# Minibinder swaps against a HigA-family antidote protein

The target is a bacterial addiction module antidote protein of the HigA family, or possibly one domain of it.

Target sequence: MMKRKPTHPGEFVREDILEEFSLSRKQLAELLGVSEKTVSELADQRRGLSPDMALRIGRFTKTNPKTWMNLQITWDLWEASTKKSASIRKVRPFVEPDLVGQS

Starting binder: MFERVKRFLKEELGVDDDAVEVGMGLMEFVIRSSLAAIAKMNKSKEEKEKLAQELLESKLRYLRRLQKKYPELAEVFSDEDLIEIVDEVWKKAQ

This is the structural model for those sequences.
């Protein structure tokens, strides 16, 4: 059961990194060794967090990249469950074949 | 530094564990790295103190955003708690 909409990793990048350190997207991109487009699309939540970016951000901020990836996994599951819930709910649990008829 | 707050957010408010760890980890990193950088500046003691005060005010604004999201937090983490944390880190950075 989803209690709250999860936080997209890009929200932390925009608010807790860019804004808190007063960095432009270009400056953060240079510090992380990535393109400005990559930083901008992540901060605007148009792109998900890749493992490569999680490692770079983790080193930059001394935070755990696995925790960052878990944020992305949680977001992806929430988004998928919201967008395609009817189609997903049609998938039924596997039921083992009836073995009584075989014996 | 923020273990009591982390535990409260996770256990009492049910905030996602990973979001709590990232958010509080970033806050800790910002406080430590910014104060260390200020301490190393080639500036007067008075100007360094003003910059450290500006950092504290920035973190108090962040705390307000967090309390808006989680109103119950105000009962367990006050301005004075954050002031003590920043002051302790500032004293050690000098």
């Amino acid at each position: 059961m989803m209690k709250r909409k999860p936080t997209h990793p890009g929200e932390f990048v925009r608010e807790d990194i860019l804004e808190e350190f007063s960095l432009s997207r270009k400056q953060l991109a240079e510090l992380l060794g990535v393109s400005e487009k990559t930083v901008s699309e992540l901060a605007d939540q148009r792109r998900g967090l890749s493992p490569d970016m999680a490692l770079r951000i983790g080193r930059f901020t001394k935070t755990n990249p696995k925790t960052w990836m878990n944020l992305q996994i949680t977001w992806d599951l929430w988004e998928a469950s919201t967008k395609k819930s009817a189609s997903i709910r049609k998938v039924r649990p596997f039921v083992e074949p009836d073995l009584v008829g075989q014996s | 530094m923020f273990e009591r707050v982390k535990r409260f957010l996770k256990e009492e408010l049910g905030v996602d564990d990973d979001a709590v760890e990232v958010g509080m980890g970033l806050m800790e990193f910002v406080i430590r790295s910014s104060l260390a950088a200020i301490a190393k500046m080639n500036k007067s003691k008075e100007e360094k103190e003003k910059l450290a005060q500006e950092l504290l005010e920035s973190k108090l604004r962040y705390l307000r955003r967090l309390q808006k999201k989680y109103p119950e937090l105000a009962e367990v983490f006050s301005d004075e708690d954050l002031i003590e944390i920043v002051d302790e880190v500032w004293k050690k950075a000098q």

All structures and changes in binding described here were computed by a model, not measured.

## Helices 2 and 4 of the binder

The first trial swapped alanine 19 to glutamate in helix 2, and computed binding went up. Alanine had reached only the target's Phe12. Glutamate kept that contact, lay against the target's Thr7 and Leu71, hydrogen-bonded to Thr7 and its backbone, and formed a salt bridge with the target's Arg4. Its length and polar tip probably let it span both the hydrophobic patch and the neighboring loop. This design became the template.

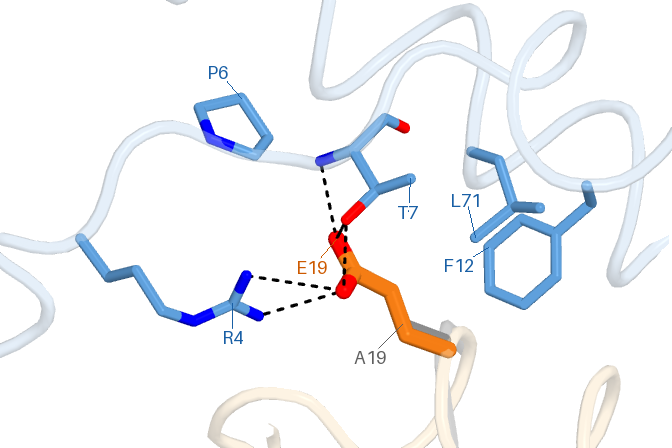
Alanine 19 to glutamate near the target's Arg4, Thr7, Phe12 and Leu71, with the old side chain gray, the new one orange and target residues blue. Here and below, any dashes link polar atoms that lie close in one sampled model; the text follows the consensus of the predictions, so the two can differ.

Swapping arginine 65 to lysine in helix 4 left computed binding about level. Arginine had formed a salt bridge with the target's Glu20, while lysine paired with Glu15 and Asp16 instead. This acidic stretch seemed to accept either long, positive side chain. The template kept arginine.

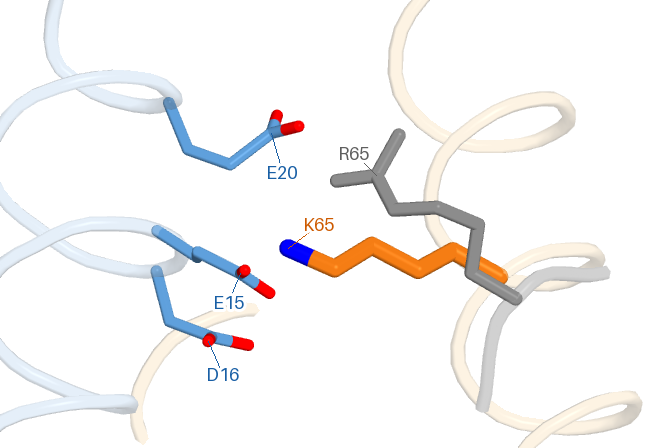
Arginine 65 to lysine, with the target's Glu15, Asp16 and Glu20.

With glutamine 67 to arginine, also in helix 4, computed binding went down. Neither residue made lasting contact with the target. Elsewhere, the binder's Glu21 let go of the target's Thr67 while other helix 2 contacts formed, which gave no clear explanation. The swap was dropped.

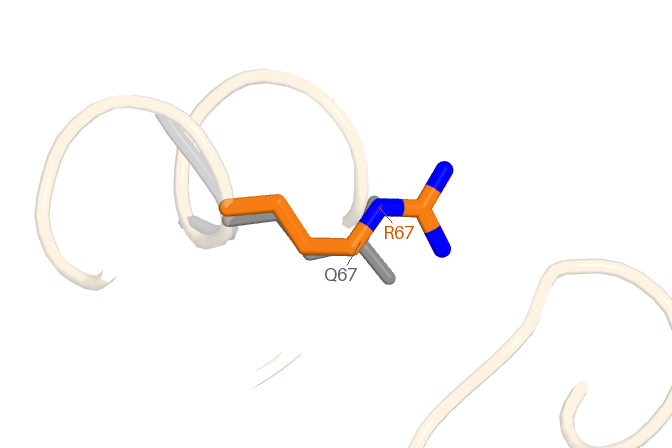
Glutamine 67 to arginine, with the old binder overlaid on the new pose and no target residue near enough to draw.

Methionine 27 to phenylalanine in helix 2 made no real difference to computed binding. Neither side chain engaged the target consistently, so the aromatic ring apparently had nothing to add. Methionine stayed.

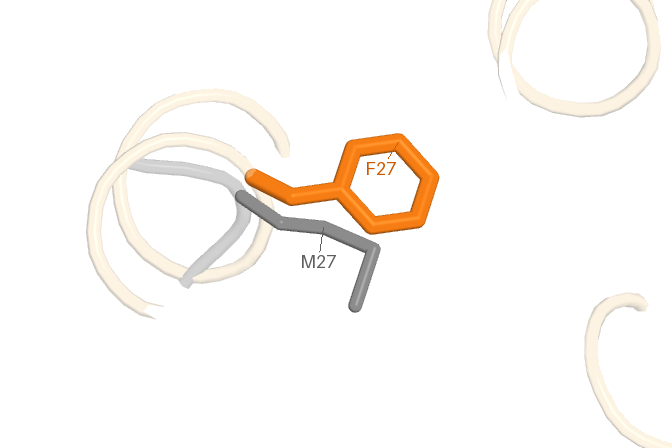
Methionine 27 to phenylalanine, with no target residue close enough to show.

The next trial combined glutamate 19 to aspartate with arginine 65 to histidine, and computed binding fell sharply. The shorter aspartate still reached the target's Thr7 and Phe12, but lost the Arg4 salt bridge, the bond to the Thr7 backbone and the Leu71 contact. Histidine gave up the salt bridge to the target's Glu20 and found no replacement. This trial could not divide the loss between the swaps, and neither was kept.

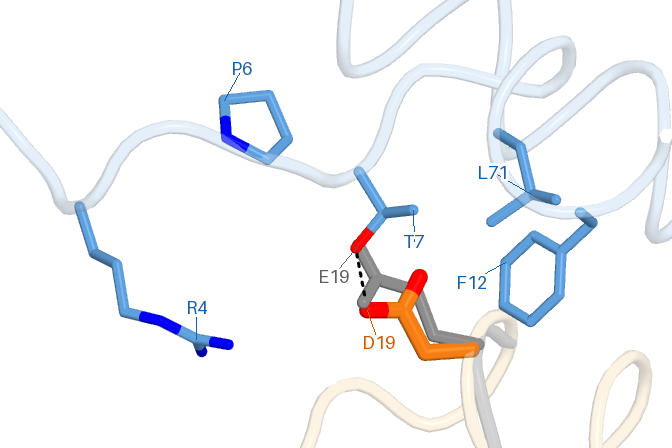
Glutamate 19 to aspartate, with the target's Arg4, Thr7, Phe12 and Leu71.

Computed binding went down when glutamate 21 to tyrosine was paired with serine 34 to valine, both in helix 2. Glutamate had rested against the target's Thr67 and hydrogen-bonded to it, whereas tyrosine only grazed it. Position 34 stayed clear of the target with either residue. The lost bond may have mattered, but the swaps were not tested separately. Both were discarded.

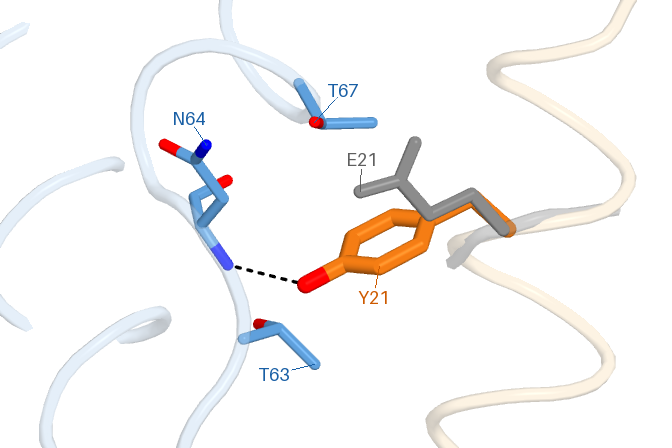
Glutamate 21 to tyrosine, beside the target's Thr63, Asn64 and Thr67.

Reversing a charge, glutamate 19 to lysine, lowered computed binding. Lysine still hydrogen-bonded to the target's Thr7, but lost that residue's backbone, the contacts with Phe12 and Leu71, and the Arg4 salt bridge. A positive tip was probably a poor match for a site beside the target's arginine. The template retained glutamate.

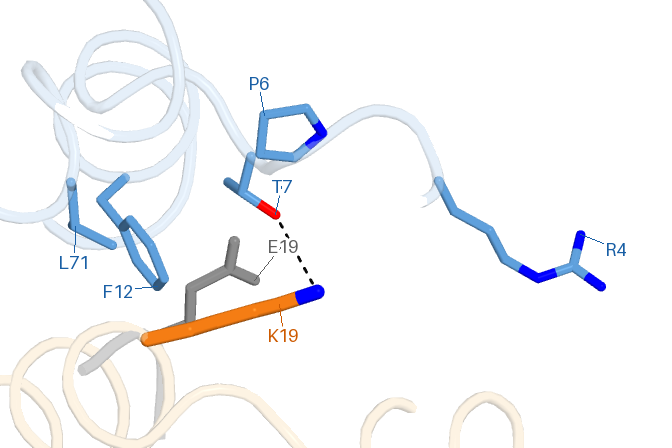
Glutamate 19 to lysine, with the target's Arg4, Thr7, Phe12 and Leu71.

## Around the target's Phe21 and its N-terminal loop

A trial joining arginine 4 to lysine in the binder's helix 1 with valine 30 to asparagine in helix 2 raised computed binding. The binder's position 4 had no regular partner on the target before or after. Asparagine preserved valine's contact with the target's Phe21 and added a hydrogen bond to the backbone of Glu20. That bond could not be credited with the gain, since the swaps came together. Both entered the template.

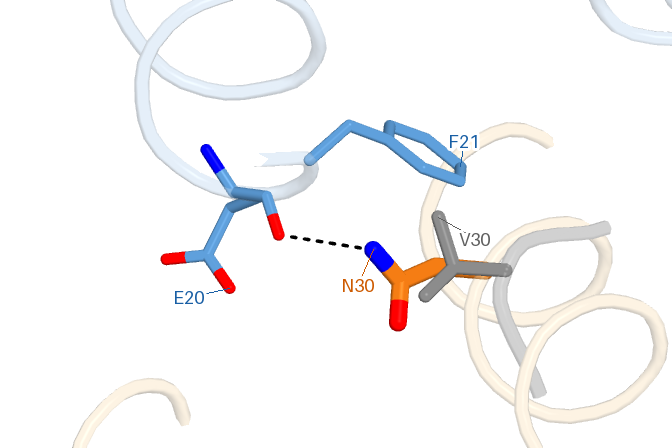
Valine 30 to asparagine, next to the target's Glu20 and Phe21.

Computed binding held steady after valine 15 to isoleucine, in the loop before helix 2. Valine had been out of the target's reach, and the slightly larger isoleucine merely brushed the target's Arg4. The swap was not adopted.

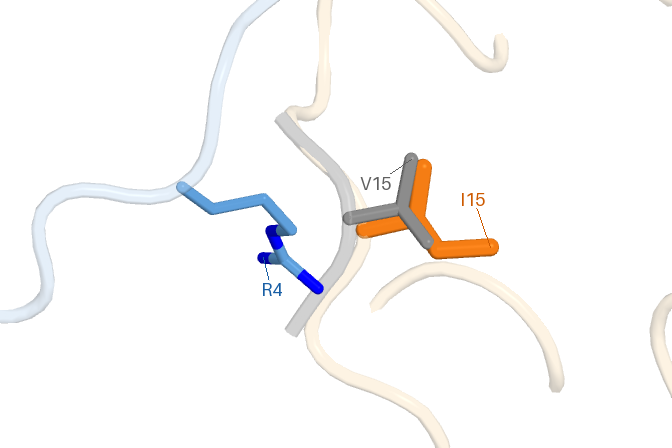
Valine 15 to isoleucine, near the target's Arg4.

Serine 33 to proline sent computed binding steeply down. Serine had only skimmed the target's Phe21, and proline lost even that. The binder's Asn30 shifted its hydrogen bond away from the backbone of the target's Glu20, and the binder's Arg65 lost its salt bridge to that residue. Proline lacks the backbone NH that a helix needs, so it likely disturbed helix 2. Serine remained.

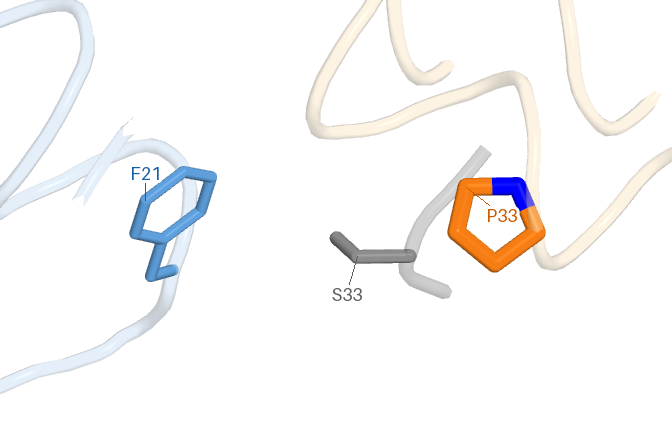
Serine 33 to proline, with the target's Phe21.

For glutamate 19 to glutamine, computed binding was essentially unchanged. In this template, glutamate no longer formed the salt bridge to the target's Arg4. Glutamine gave up the bond to the target's Thr7 backbone but kept a hydrogen bond to Thr7 and still lay against it and Phe12. This suggested that glutamate's length and hydrogen bonding mattered more than its negative charge. The template was left alone.

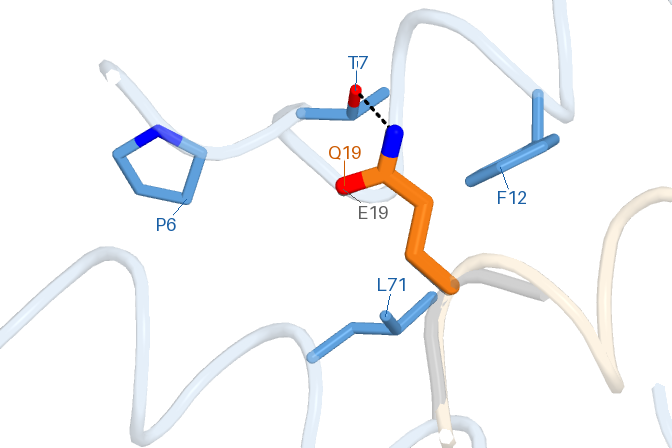
Glutamate 19 to glutamine, with the target's Thr7, Phe12 and Leu71.

Together, phenylalanine 29 to proline in helix 2 and lysine 69 to methionine in helix 4 produced a large drop in computed binding. The phenylalanine ring had nestled among the target's Phe21, Phe60, Thr61 and Lys62, and proline reached none of them. Position 69 was marginal with either residue, lightly contacting the target's Arg4 and Thr7. Losing the ring and putting proline in a helix seemed the likelier cause, though no variant isolated it. Neither swap was carried forward.

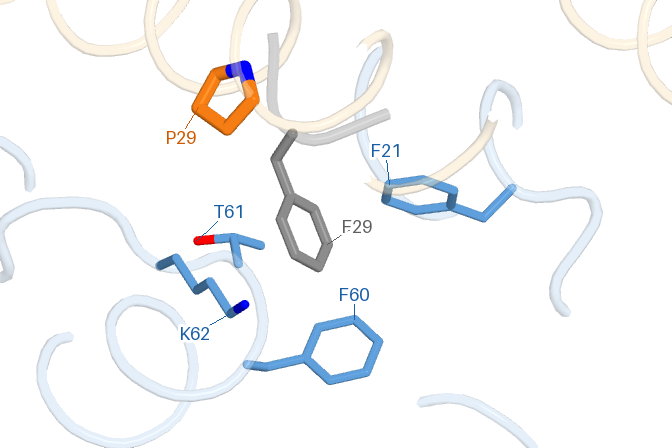
Phenylalanine 29 to proline, with the target's Phe21, Phe60, Thr61 and Lys62.

## The target's acidic stretch from Glu15 to Glu20

Arginine 65 to histidine, this time alone, brought computed binding down. Arginine had formed salt bridges with the target's Glu15 and Glu20, and histidine held neither. Being shorter and mostly uncharged, it probably could not do what arginine and lysine had done here. Arginine stayed in the template.

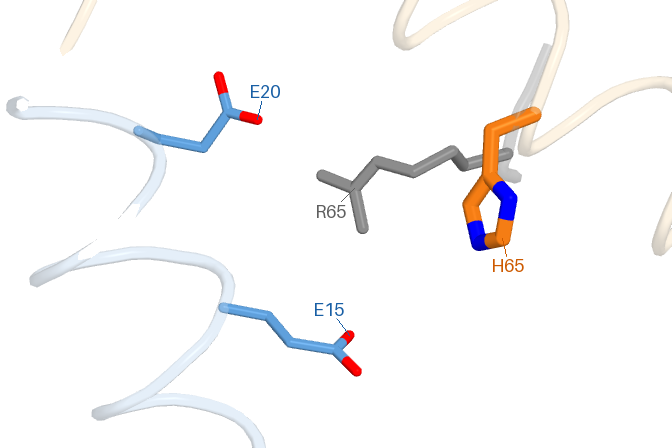
Arginine 65 to histidine, with the target's Glu15 and Glu20.

Returning asparagine 30 to valine made computed binding go up. The hydrogen bond to the backbone of the target's Glu20 disappeared, and valine settled against both Glu20 and Phe21. The backbone of the binder's Leu60 now hydrogen-bonded to the target's Glu20, while the binder's Arg61 gained a salt bridge and a hydrogen bond with the target's Glu15.

A small hydrophobic residue seemed to suit this spot better. The result also pointed to the binder's Lys4, rather than Asn30, as the source of the earlier paired gain, although no direct contact explained its effect. The design with Lys4 and Val30 became the template.

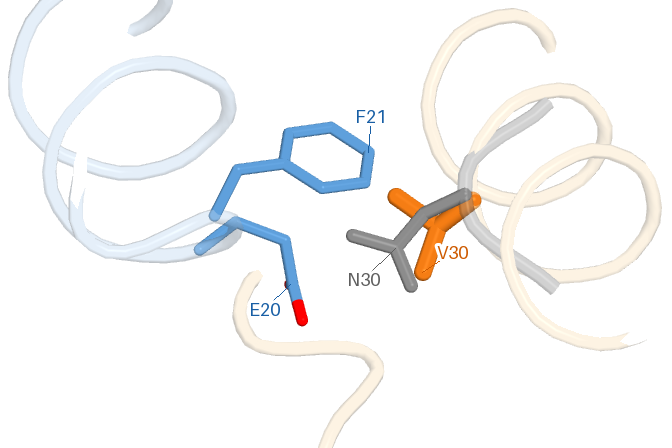
Asparagine 30 to valine, against the target's Glu20 and Phe21.

Computed binding dropped a long way with leucine 60 to isoleucine, in the loop before helix 4. Leucine's backbone had bonded to the target's Glu20, but isoleucine made no lasting contact. The binder's Val30 also parted from Glu20, and its Arg61 lost its bonds to the target's Glu15. Isoleucine branches close to the backbone, which may have changed how the loop sat. Leucine was kept.

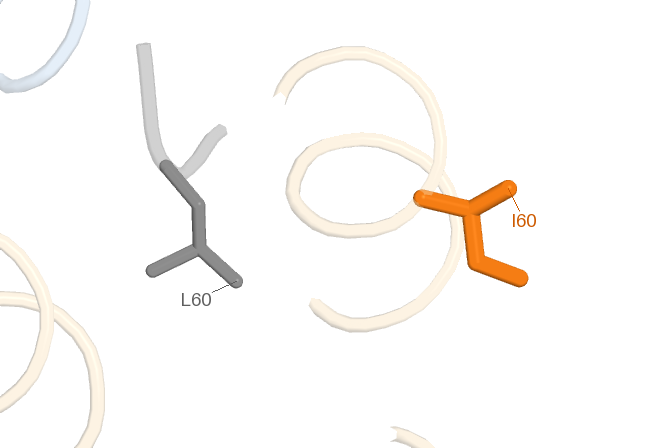
Leucine 60 to isoleucine, with the old binder overlaid on the new pose and no target residue within drawing range.

Tried on this template, arginine 65 to histidine took computed binding far down. Arginine had lain along the target's Glu15 and formed a salt bridge with Asp16, while histidine hardly reached Glu15. The bonds from the binder's Leu60 and Arg61 to the acidic stretch vanished too, which may explain the size of the fall. The swap was not kept.

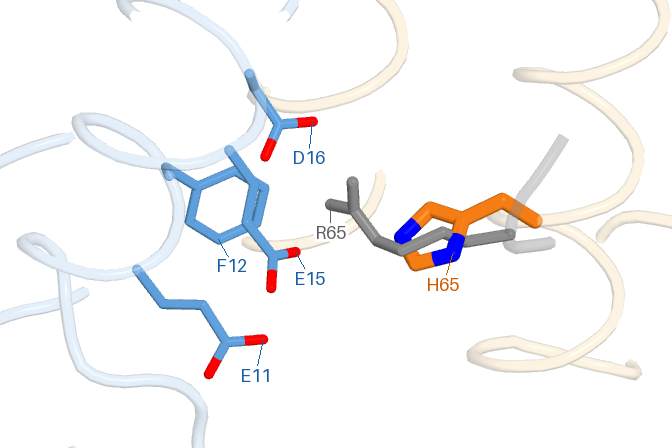
Arginine 65 to histidine, with the target's Glu11, Phe12, Glu15 and Asp16.

## What this target wants from a binder

The best design was the template that came from restoring valine 30. It differed from the start only by arginine 4 to lysine and alanine 19 to glutamate, yet its computed binding was far higher and its interface was confidently predicted.

Final binder: MFEKVKRFLKEELGVDDDEVEVGMGLMEFVIRSSLAAIAKMNKSKEEKEKLAQELLESKLRYLRRLQKKYPELAEVFSDEDLIEIVDEVWKKAQ

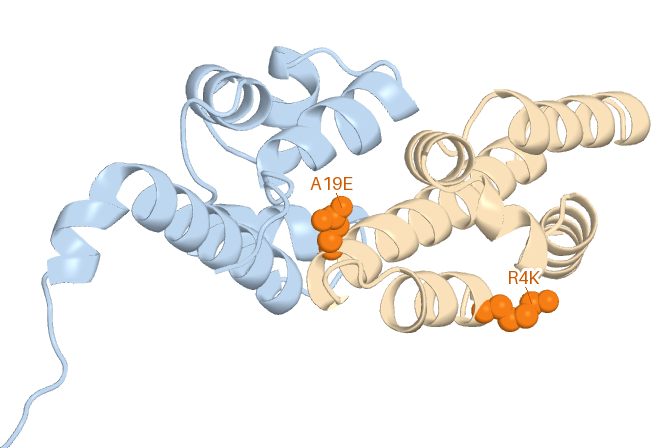
The final complex, with the target pale blue, the binder pale orange and the side chains that differ from the start as orange spheres.

The predictions favored a hydrophobic face on helix 2. The binder's Val22 and Leu26, never swapped, covered the target's Phe12 and Trp68, while its Phe29 and Val30 met the target's Phe21. At the edge of this face, the binder's Asp18 hydrogen-bonded to the target's Asn70. Binder position 19 did best with a long polar side chain, glutamate or glutamine, reaching the target's Thr7 and Phe12.

For the target's Glu15 and Asp16, the predictions favored long, positive side chains: arginine at binder position 65, with lysine comparable in its one trial, supported by the binder's Arg61. They also favored keeping the binder's Leu60, whose backbone bonded to the target's Glu20, and its Lys4, for reasons the contacts did not reveal.

The binder swaps to avoid, by these predictions, were proline within helix 2, lysine at 19, isoleucine at 60, histidine at 65 and arginine at 67.